Antibody substitutions at a helical site on TusC

A tyrosine flanked by a leucine and an aspartate marks the end of a helix in TusC, a protein from Yersinia pestis. Here an antibody Fv is modelled against that surface, where nonpolar side chains lie beside charged ones. All structures and outcomes below are computed predictions, untested by experiment.

Target sequence: MARKRIAFIFTQGPHGSSAGREGLDALLATSALSEDIGVFFISDGVLQLLPQQQPEKILARNYIATFGVLPLYDVENCYLCERSLQQRGLSKMADWILDVTVLSPADLRRELGTYDVVLTF

Starting Fv: VH: QITLKESGPTLVKPTQTLTLTCTFSGFSLNTLGIRVSWIRQPPGKALEWLASIRSDDRKRNNPSLKSRLTVTKDTSKNQVVLTMTNMDPVDTATYYCARLLTSEDFRGAFDIWGQGTLVTVSS VL: DIQMTQSPSSLSTSVGDRVTITCRASQDIYIYLAWYQQKPGKAPKLLIYAADYLHSGVASRFSGSGSGTDFTFTISSLQPEDVATYFCQQHKKYPLTFGQGTKLEIK

Computed backbone of the complex, before any changes:
Amino acid sequence: MARKRIAFIFTQGPHGSSAGREGLDALLATSALSEDIGVFFISDGVLQLLPQQQPEKILARNYIATFGVLPLYDVENCYLCERSLQQRGLSKMADWILDVTVLSPADLRRELGTYDVVLTF
Amino acid sequence: QITLKESGPTLVKPTQTLTLTCTFSGFSLNTLGIRVSWIRQPPGKALEWLASIRSDDRKRNNPSLKSRLTVTKDTSKNQVVLTMTNMDPVDTATYYCARLLTSEDFRGAFDIWGQGTLVTVSS
Amino acid sequence: DIQMTQSPSSLSTSVGDRVTITCRASQDIYIYLAWYQQKPGKAPKLLIYAADYLHSGVASRFSGSGSGTDFTFTISSLQPEDVATYFCQQHKKYPLTFGQGTKLEIK
């Protein structure tokens, strides 16, 4: 049986919503099931990859730190939307906590088109 | 109680293939976020991570050892096997198997180690 | 590959003294650093992960701090049973890499 390619899209920032935490939990659970995973940070979702100004202990509530170690979960296909960075005044050369590929909106749509299932958070 | 134990030959000649078995109990590879890994420590030197394997046969090998490493598993026997080809005296080390947790709480640390087995590579 | 460099290589001090060991990463690893204790002839034991989180069952005299590239491991009051070699390990990305170790002895 061929592995399904599953895309996780993060659209909301780290504050004021539980969507990022819920998406990360689903992503990690999916990573254990031999699925091929792509992770896409779009809109406010790009803010989740900025380093924390005041690092916190890794207690159950600080989920952002887990994004930085996605490669250890065998999740390596991680992308940022270039337009979303531009709209927020962020450099694509920022010190992201995760190694990511910055894609134009057109390239990002093309990459998303290679996935069988797309989940948005 | 969680345990891991390494078994295999303690003396290997240069060019031979080393096969080590890690037998563990108290946990299963099927648990989310668990890897079983091999790490070695040459006498008086730093620990070197060799390879990790998860329940679905996804593997990571240290690129410095190229294709010399093969790691396999038998989940029903709670065993992980390391095969290392073309042994050389510089590969003399204590070989450990260890549990690597990548769950939110541990994030890639080795929380439980075997006692280790010294493998000497000599003529 | 991320290189981990520890300082000092060895340390000799008295029971009750504060011990400080440092670890430097060759590139930014945020908080993804663990500390291990290894007694002679024994396997390493995990003490600290994520820079400052104390592993279950580990004595409270052990602590860690730091982020980015510079990290510190501290024993607040050295005990006789703390004689060991201490290693840092980055858990940011593969290949997972270790410091060369710091040998701790009592005068």
């Amino acid at each position: 049986m061929a592995r399904k390619r599953i895309a996780f899209i993060f659209t909301q920032g780290p504050h004021g919503s539980s969507a990022g935490r819920e998406g990360l939990d689903a992503l990690l659970a999916t990573s254990a099931l031999s699925e091929d995973i792509g992770v896409f940070f779009i809109s406010d979702g790009v803010l989740q990859l900025l380093p924390q100004q005041q690092p916190e202990k890794i207690l159950a509530r600080n989920y952002i730190a887990t994004f930085g170690v996605l490669p250890l979960y065998d999740v390596e296909n991680c992308y940022l939307c270039e337009r979303s960075l531009q709209q927020r005044g962020l450099s694509k050369m920022a010190d992201w906590i995760l190694d990511v590929t910055v894609l134009s909106p057109a390239d990002l749509r093309r990459e998303l088109g290679t996935y069988d299932v797309v989940l948005t958070f | 109680q969680i345990t891991l134990k390494e078994s295999g030959p303690t003396l290997v000649k240069p060019t031979q293939t080393l096969t080590l078995t890690c037998t563990f109990s108290g946990f299963s590879l099927n648990t989310l976020g668990i890897r079983v890994s091999w790490i070695r420590q040459p006498p008086g030197k730093a620990l070197e991570w060799l390879a990790s394997i998860r329940s679905d046969d996804r593997k990571r090998n240290n690129p410095s050892l190229k294709s010399r490493l093969t790691v396999t598993k038998d989940t029903s026997k709670n065993q992980v096997v390391l095969t290392m080809t073309n042994m050389d005296p510089v590969d003399t080390a204590t070989y450990y198997c260890a549990r690597l947790l990548t769950s939110e709480d541990f994030r890639g640390a080795f929380d439980i180690w075997g006692q280790g087995t010294l493998v000497t590579v000599s003529s | 590959d991320i290189q981990m460099t520890q300082s000092p290589s060895s340390l000799s001090t008295s029971v009750g003294d504060r011990v400080t060991i440092t670890c430097r990463a060759s590139q930014d690893i945020y908080i993804y650093l663990a500390w291990y204790q290894q007694k002679p002839g024994k396997a390493p034991k995990l003490l600290i992960y994520a820079a400052d989180y104390l592993h279950s069952g580990v004595a409270s005299r052990f602590s860690g701090s730091g982020s980015g590239t510079d990290f510190t491991f501290t024993i607040s009051s050295l005990q006789p049973e703390d004689v060991a070699t201490y290693f840092c390990q980055q858990h940011k990305k593969y290949p997972l890499t270790f410091g060369q170790g710091t040998k701790l002895e009592i005068k």

Numbering runs sequentially along each chain. Antibody residues are marked VH or VL, and unmarked residues, such as that tyrosine, Tyr73, belong to TusC. Each candidate is built on the current lead and compared with it, beginning with the starting Fv.

VH Asp105Ile replaces a CDR-H3 aspartate that has no consistent contact with TusC. The candidate underperforms by a wide margin in silico and yields no reliable pose. The contacts do not explain this, although the aspartate may help shape its loop.

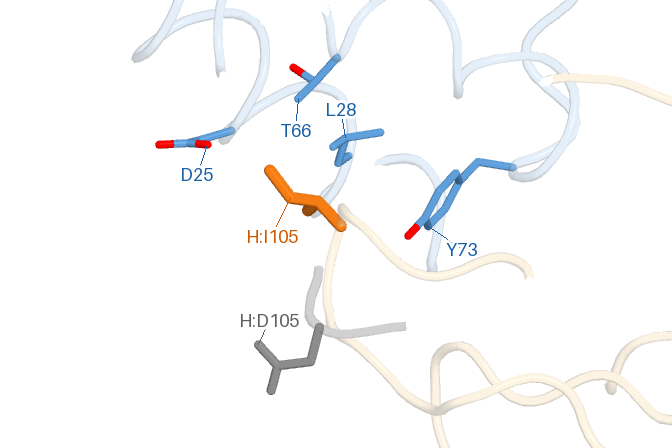
VH Asp105Ile near target Asp25, Leu28, Thr66 and Tyr73, with the old binder laid onto the new pose, the old side chain gray, the new one orange and target residues blue. Throughout, dashed lines are the polar contacts of just the one model drawn; only those that persist from model to model count as bonds in the text.

VH Arg54Asn changes a CDR-H2 arginine that forms a salt bridge with Asp74 and a hydrogen bond to the Ser31 backbone. It probably underperforms, and its placement on TusC is uncertain. Asparagine may be too short for this position.

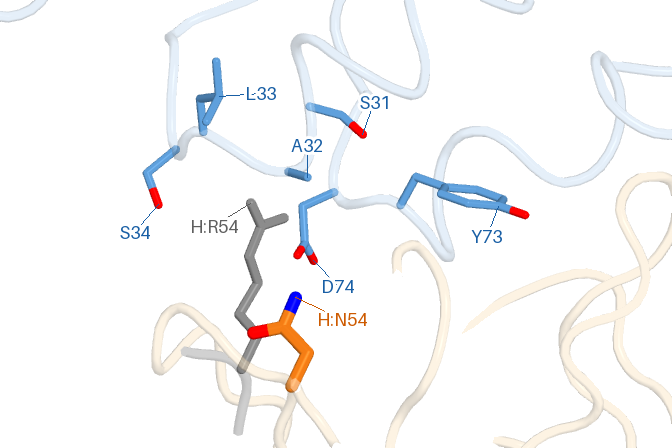
VH Arg54Asn with target Ser31, Ala32, Tyr73 and Asp74.

VH Arg54His puts a compact ring in place of the same link to Ser31 and Asp74. This candidate probably underperforms too. No dependable pose emerges, so limited reach is again only a possible cause.

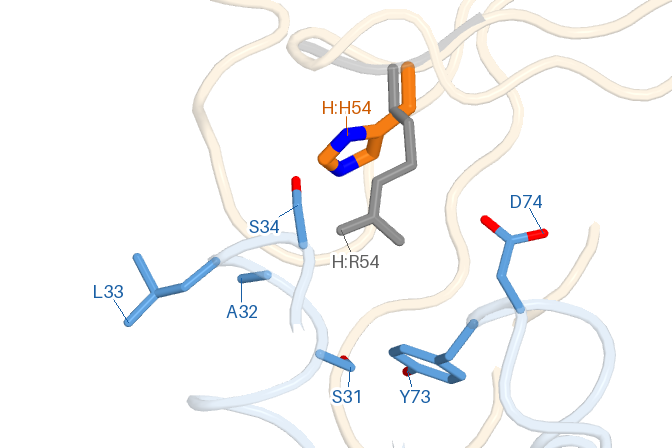
VH Arg54His with target Ser31, Ala32, Tyr73 and Asp74.

VH Glu104Phe, in CDR-H3, removes a glutamate that pairs with Arg21 but lies near the like charge of Asp25. The result is about level with the current lead. The ring rests against Asp25 and Leu28, and this packing, with relief of the repulsion, may offset the lost salt bridge.

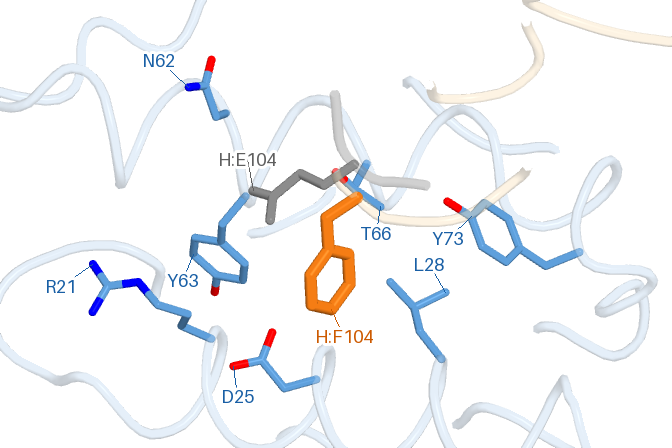
VH Glu104Phe beside target Arg21, Asp25 and Leu28.

VH Asp56Asn neutralizes a CDR-H2 residue that hydrogen-bonds to Ser34. The candidate outperforms the starting Fv in silico and becomes the current lead. Asparagine sits against Ala32 and bonds to its backbone, while VH Arg54 loses its bond to the Ser31 backbone. The likely advantage is that an amide can donate a hydrogen bond to a backbone carbonyl, which a carboxylate cannot.

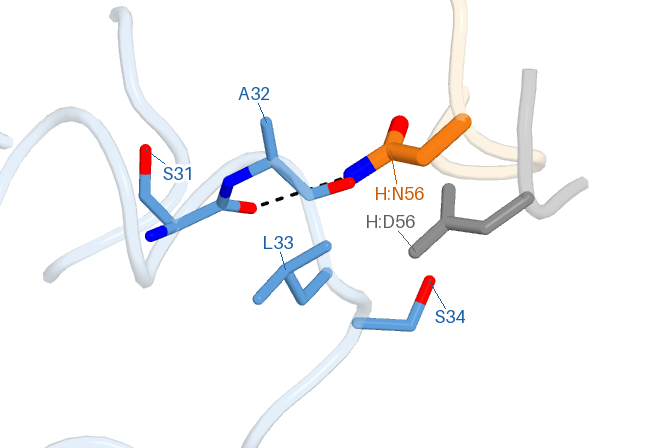
VH Asp56Asn beside target Ser31, Ala32, Leu33 and Ser34.

VL His91Ser shrinks a CDR-L3 residue that only grazes Val69 and Leu72. It outperforms the current lead and is carried forward. Serine itself just brushes Leu72, but VH Leu32 now meets Ala29 and Tyr73 and VH Glu104 engages Arg21, while VL Tyr32 gives up some contacts. Removing bulk may let the Fv settle differently against the helix.

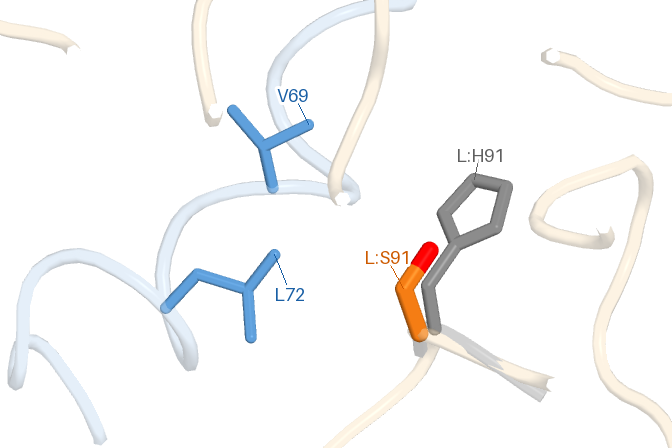
VL His91Ser with target Val69 and Leu72.

VH Thr102Val exchanges a hydroxyl for a methyl in CDR-H3, where threonine lies against Leu72 and Tyr73 and bonds to Tyr73 through both side chain and backbone. In silico, the candidate underperforms. Valine keeps the packing and the backbone bond and even reaches Val69, but the side-chain hydrogen bond is gone. Because the residues are so alike in shape, the hydroxyl is the probable difference.

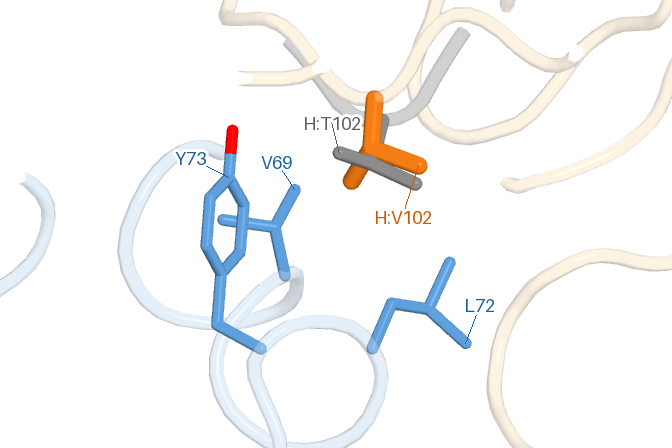
VH Thr102Val with target Val69, Leu72 and Tyr73.

VH Arg54Gln replaces an arginine that now bonds to Ser31 and the Tyr73 backbone and pairs with Asp74. The candidate roughly matches the current lead, which stays. Glutamine makes only glancing contact with Ser31 and Ala32, but VH Arg58 gains a salt bridge with Asp36 that may compensate.

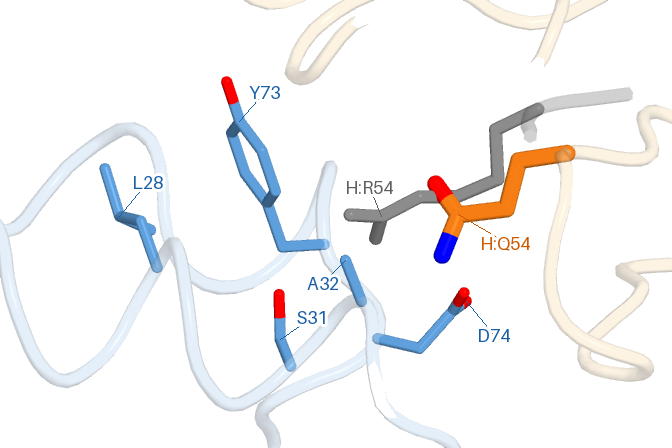
VH Arg54Gln among target Ser31, Ala32, Tyr73 and Asp74.

VH Glu104Asp shortens the acid that pairs with Arg21. Performance is essentially unchanged. Aspartate loses the salt bridge and merely skims Thr66. Together with the phenylalanine result, this suggests that the ion pair adds little.

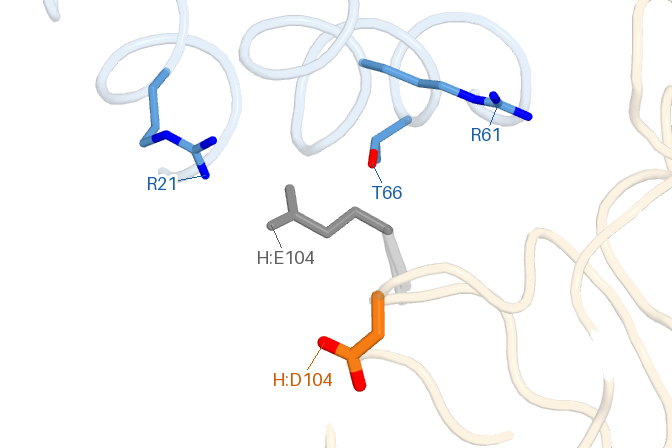
VH Glu104Asp near target Arg21, Arg61 and Thr66.

VL Tyr53Ser removes a CDR-L2 ring that rests on Leu59. The candidate probably underperforms in silico. Serine hydrogen-bonds to Arg61, while VH contacts with Ala29, Ala32 and Arg21 lapse. A small neutral side chain may recover too little to repay these losses.

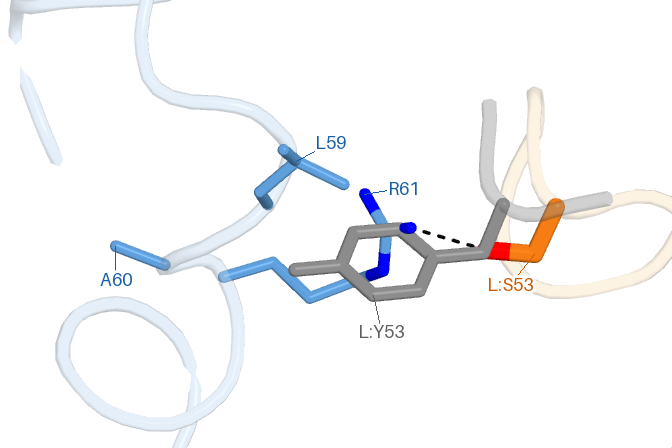
VL Tyr53Ser beside target Leu59, Ala60 and Arg61.

VH Arg60Phe substitutes an aromatic ring for a CDR-H2 arginine that forms salt bridges with Asp74 and Glu76. It underperforms the current lead. Phenylalanine finds no lasting partner, and VH Arg54 also parts from Asp74. This acidic stretch appears to favor a positive charge opposite it.

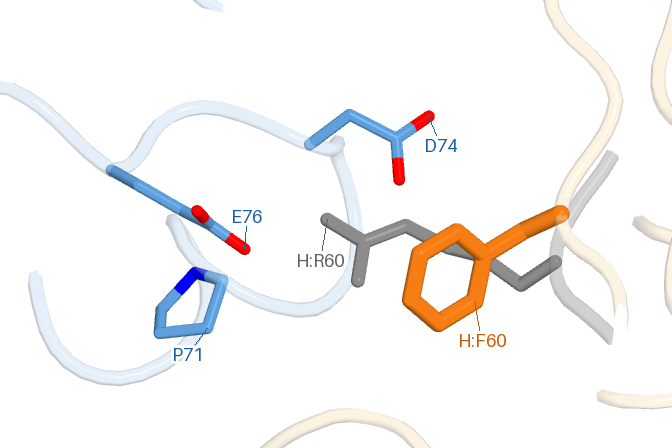
VH Arg60Phe with target Pro71, Asp74 and Glu76.

VH Arg54Tyr sets a phenol where arginine contacts Ser31, Tyr73 and Asp74. The candidate is on a par with the current lead and is not retained. Tyrosine bonds to the Ser31 backbone and leans on Ala32. Like glutamine, it reaches farther than asparagine, which may help, although the asparagine and histidine candidates come from a different lead.

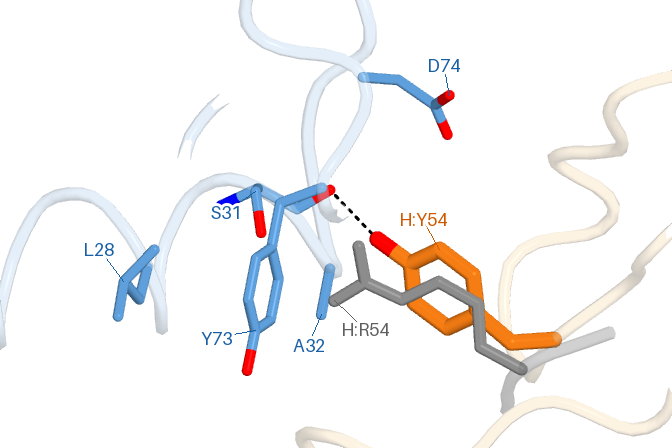
VH Arg54Tyr among target Ser31, Ala32, Tyr73 and Asp74.

VH Arg35Asn shortens a CDR-H1 residue that hydrogen-bonds to the Leu72 backbone. It makes no clear difference in silico. Asparagine has no stable contact with TusC, but VH Arg54 and VH Arg58 gain bonds to the Ser31 backbone, so neighboring arginines may cover the loss.

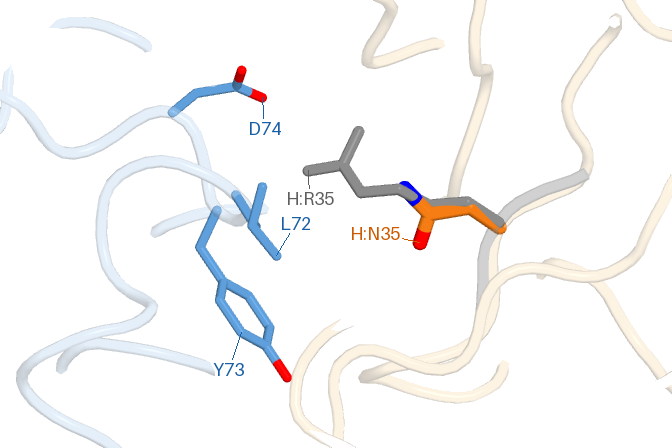
VH Arg35Asn near target Leu72, Tyr73 and Asp74.

VH Arg107Leu alters a CDR-H3 arginine in faint contact with Ile58, Tyr63, Thr66, Val69 and Leu72. This candidate outperforms the current lead and takes its place. Leucine nestles against Ala65 and Val69, and VL Tyr32 recovers its packing on both, along with its bond to the Ala65 backbone. This nonpolar helix face probably suits a compact hydrocarbon better than a long side chain with an unpaired charge.

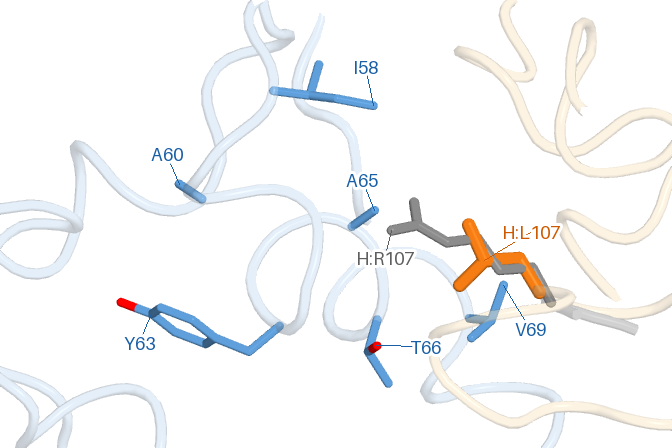
VH Arg107Leu with target Ile58, Tyr63, Ala65, Thr66 and Val69.

VL Tyr53Asp introduces an acid where the ring now only brushes Ile58 and Arg61. The candidate comes out about even, leaving the current lead in place. Aspartate forms a salt bridge with Arg61 and other contacts hold, which may be why it is tolerated better than serine seems to be in the earlier lead.

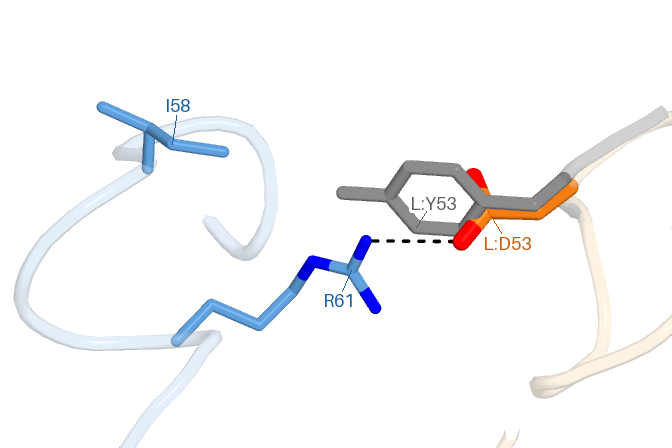
VL Tyr53Asp beside target Ile58 and Arg61.

VH Thr102Phe enlarges the residue that lies against Leu72 and Tyr73 and hydrogen-bonds to the latter. It underperforms severely in silico. The ring still touches both, but the side-chain and backbone bonds to Tyr73 vanish, as does the bond from VH Asn56 to Ala32. Phenylalanine lacks the hydroxyl, as valine does, and its bulk probably displaces the loop as well.

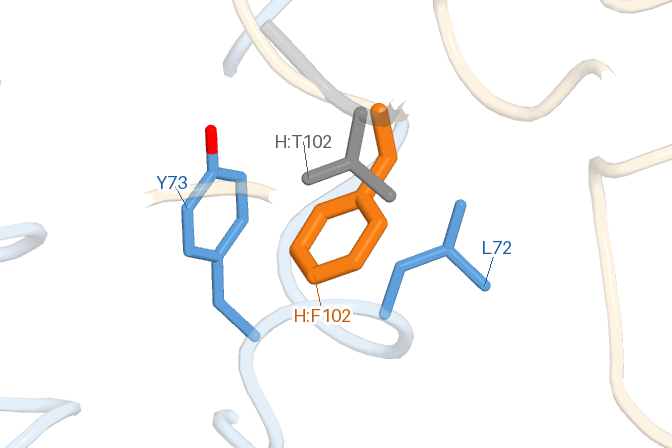
VH Thr102Phe with target Leu72 and Tyr73.

VH Arg54Gln recurs on the current lead, where the arginine bonds to Ser31 and the Tyr73 backbone, lies against Tyr73 and pairs with Asp74. The two designs perform comparably, and arginine stays. Glutamine hydrogen-bonds to Asp74, suggesting that a neutral polar contact can stand in for the salt bridge.

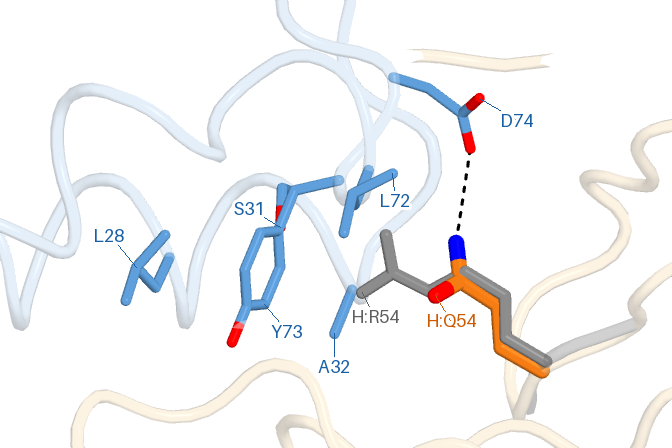
VH Arg54Gln among target Ser31, Leu72, Tyr73 and Asp74.

VL Tyr32Phe deletes the hydroxyl of a CDR-L1 tyrosine that covers Ala65, Gly68 and Val69 and bonds to the backbone of Ala65 and Gly68. The candidate underperforms in silico. Phenylalanine remains on Gly68 and Val69 but loses the hydrogen bonds and the contact with Ala65. The hydroxyl likely anchors the ring where small target residues leave the helix backbone accessible.

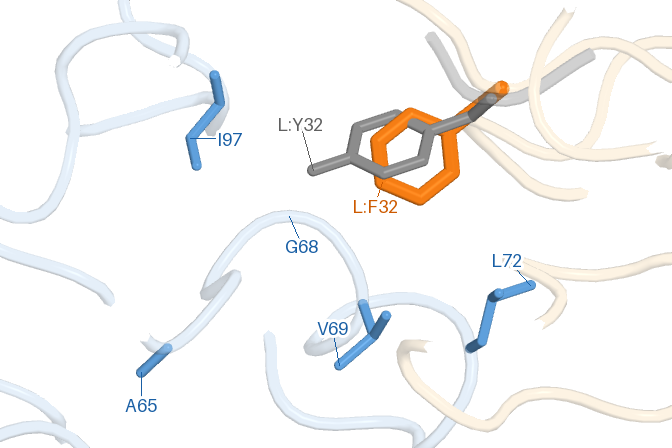
VL Tyr32Phe with target Ala65, Gly68 and Val69.

The best design of the series carries VH Asp56Asn + VL His91Ser + VH Arg107Leu. It far outperforms the starting Fv in silico, and its interface is predicted with confidence.

Final Fv: VH: QITLKESGPTLVKPTQTLTLTCTFSGFSLNTLGIRVSWIRQPPGKALEWLASIRSNDRKRNNPSLKSRLTVTKDTSKNQVVLTMTNMDPVDTATYYCARLLTSEDFLGAFDIWGQGTLVTVSS VL: DIQMTQSPSSLSTSVGDRVTITCRASQDIYIYLAWYQQKPGKAPKLLIYAADYLHSGVASRFSGSGSGTDFTFTISSLQPEDVATYFCQQSKKYPLTFGQGTKLEIK

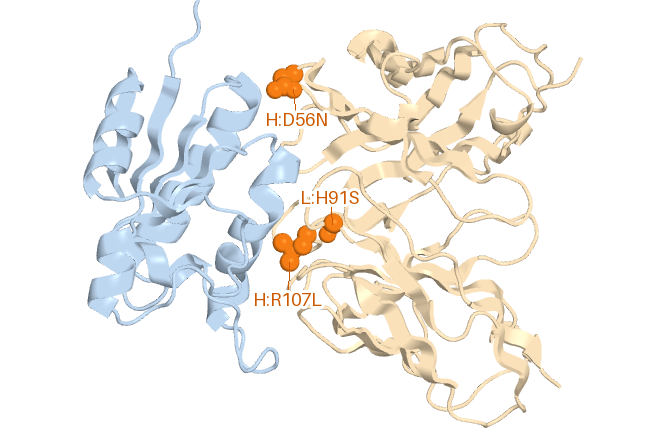
The whole final complex, with TusC pale blue, the Fv pale orange and the side chains that differ from the start as orange spheres.

The predictions favor a binder that covers the helix face from Ala65 to Tyr73 with nonpolar packing and well-placed hydroxyls. That means a small hydrogen-bonding threonine at VH 102 against Tyr73, a tyrosine at VL 32 reaching the helix backbone, and a leucine at VH 107 over Ala65 and Val69, with a small serine nearby at VL 91. Beside this core, they favor a neutral amide at VH 56 for the Ala32 backbone and an arginine at VH 60 opposite Asp74 and Glu76.

Other positions allow more choice. VH 104 accepts phenylalanine or aspartate, VH 35 asparagine, VH 54 glutamine or tyrosine, and VL 53 aspartate, all without clear gain, so a modelled salt bridge or hydrogen bond is not always needed. The predictions argue most strongly against a bulky ring at VH 102 and against isoleucine in place of VH Asp105, even though that aspartate has no steady target partner. They also disfavor removing the hydroxyl at VH 102 or VL 32 and trading the charge at VH 60 for a nonpolar ring. With less certainty, they count against asparagine or histidine at VH 54 and serine at VL 53.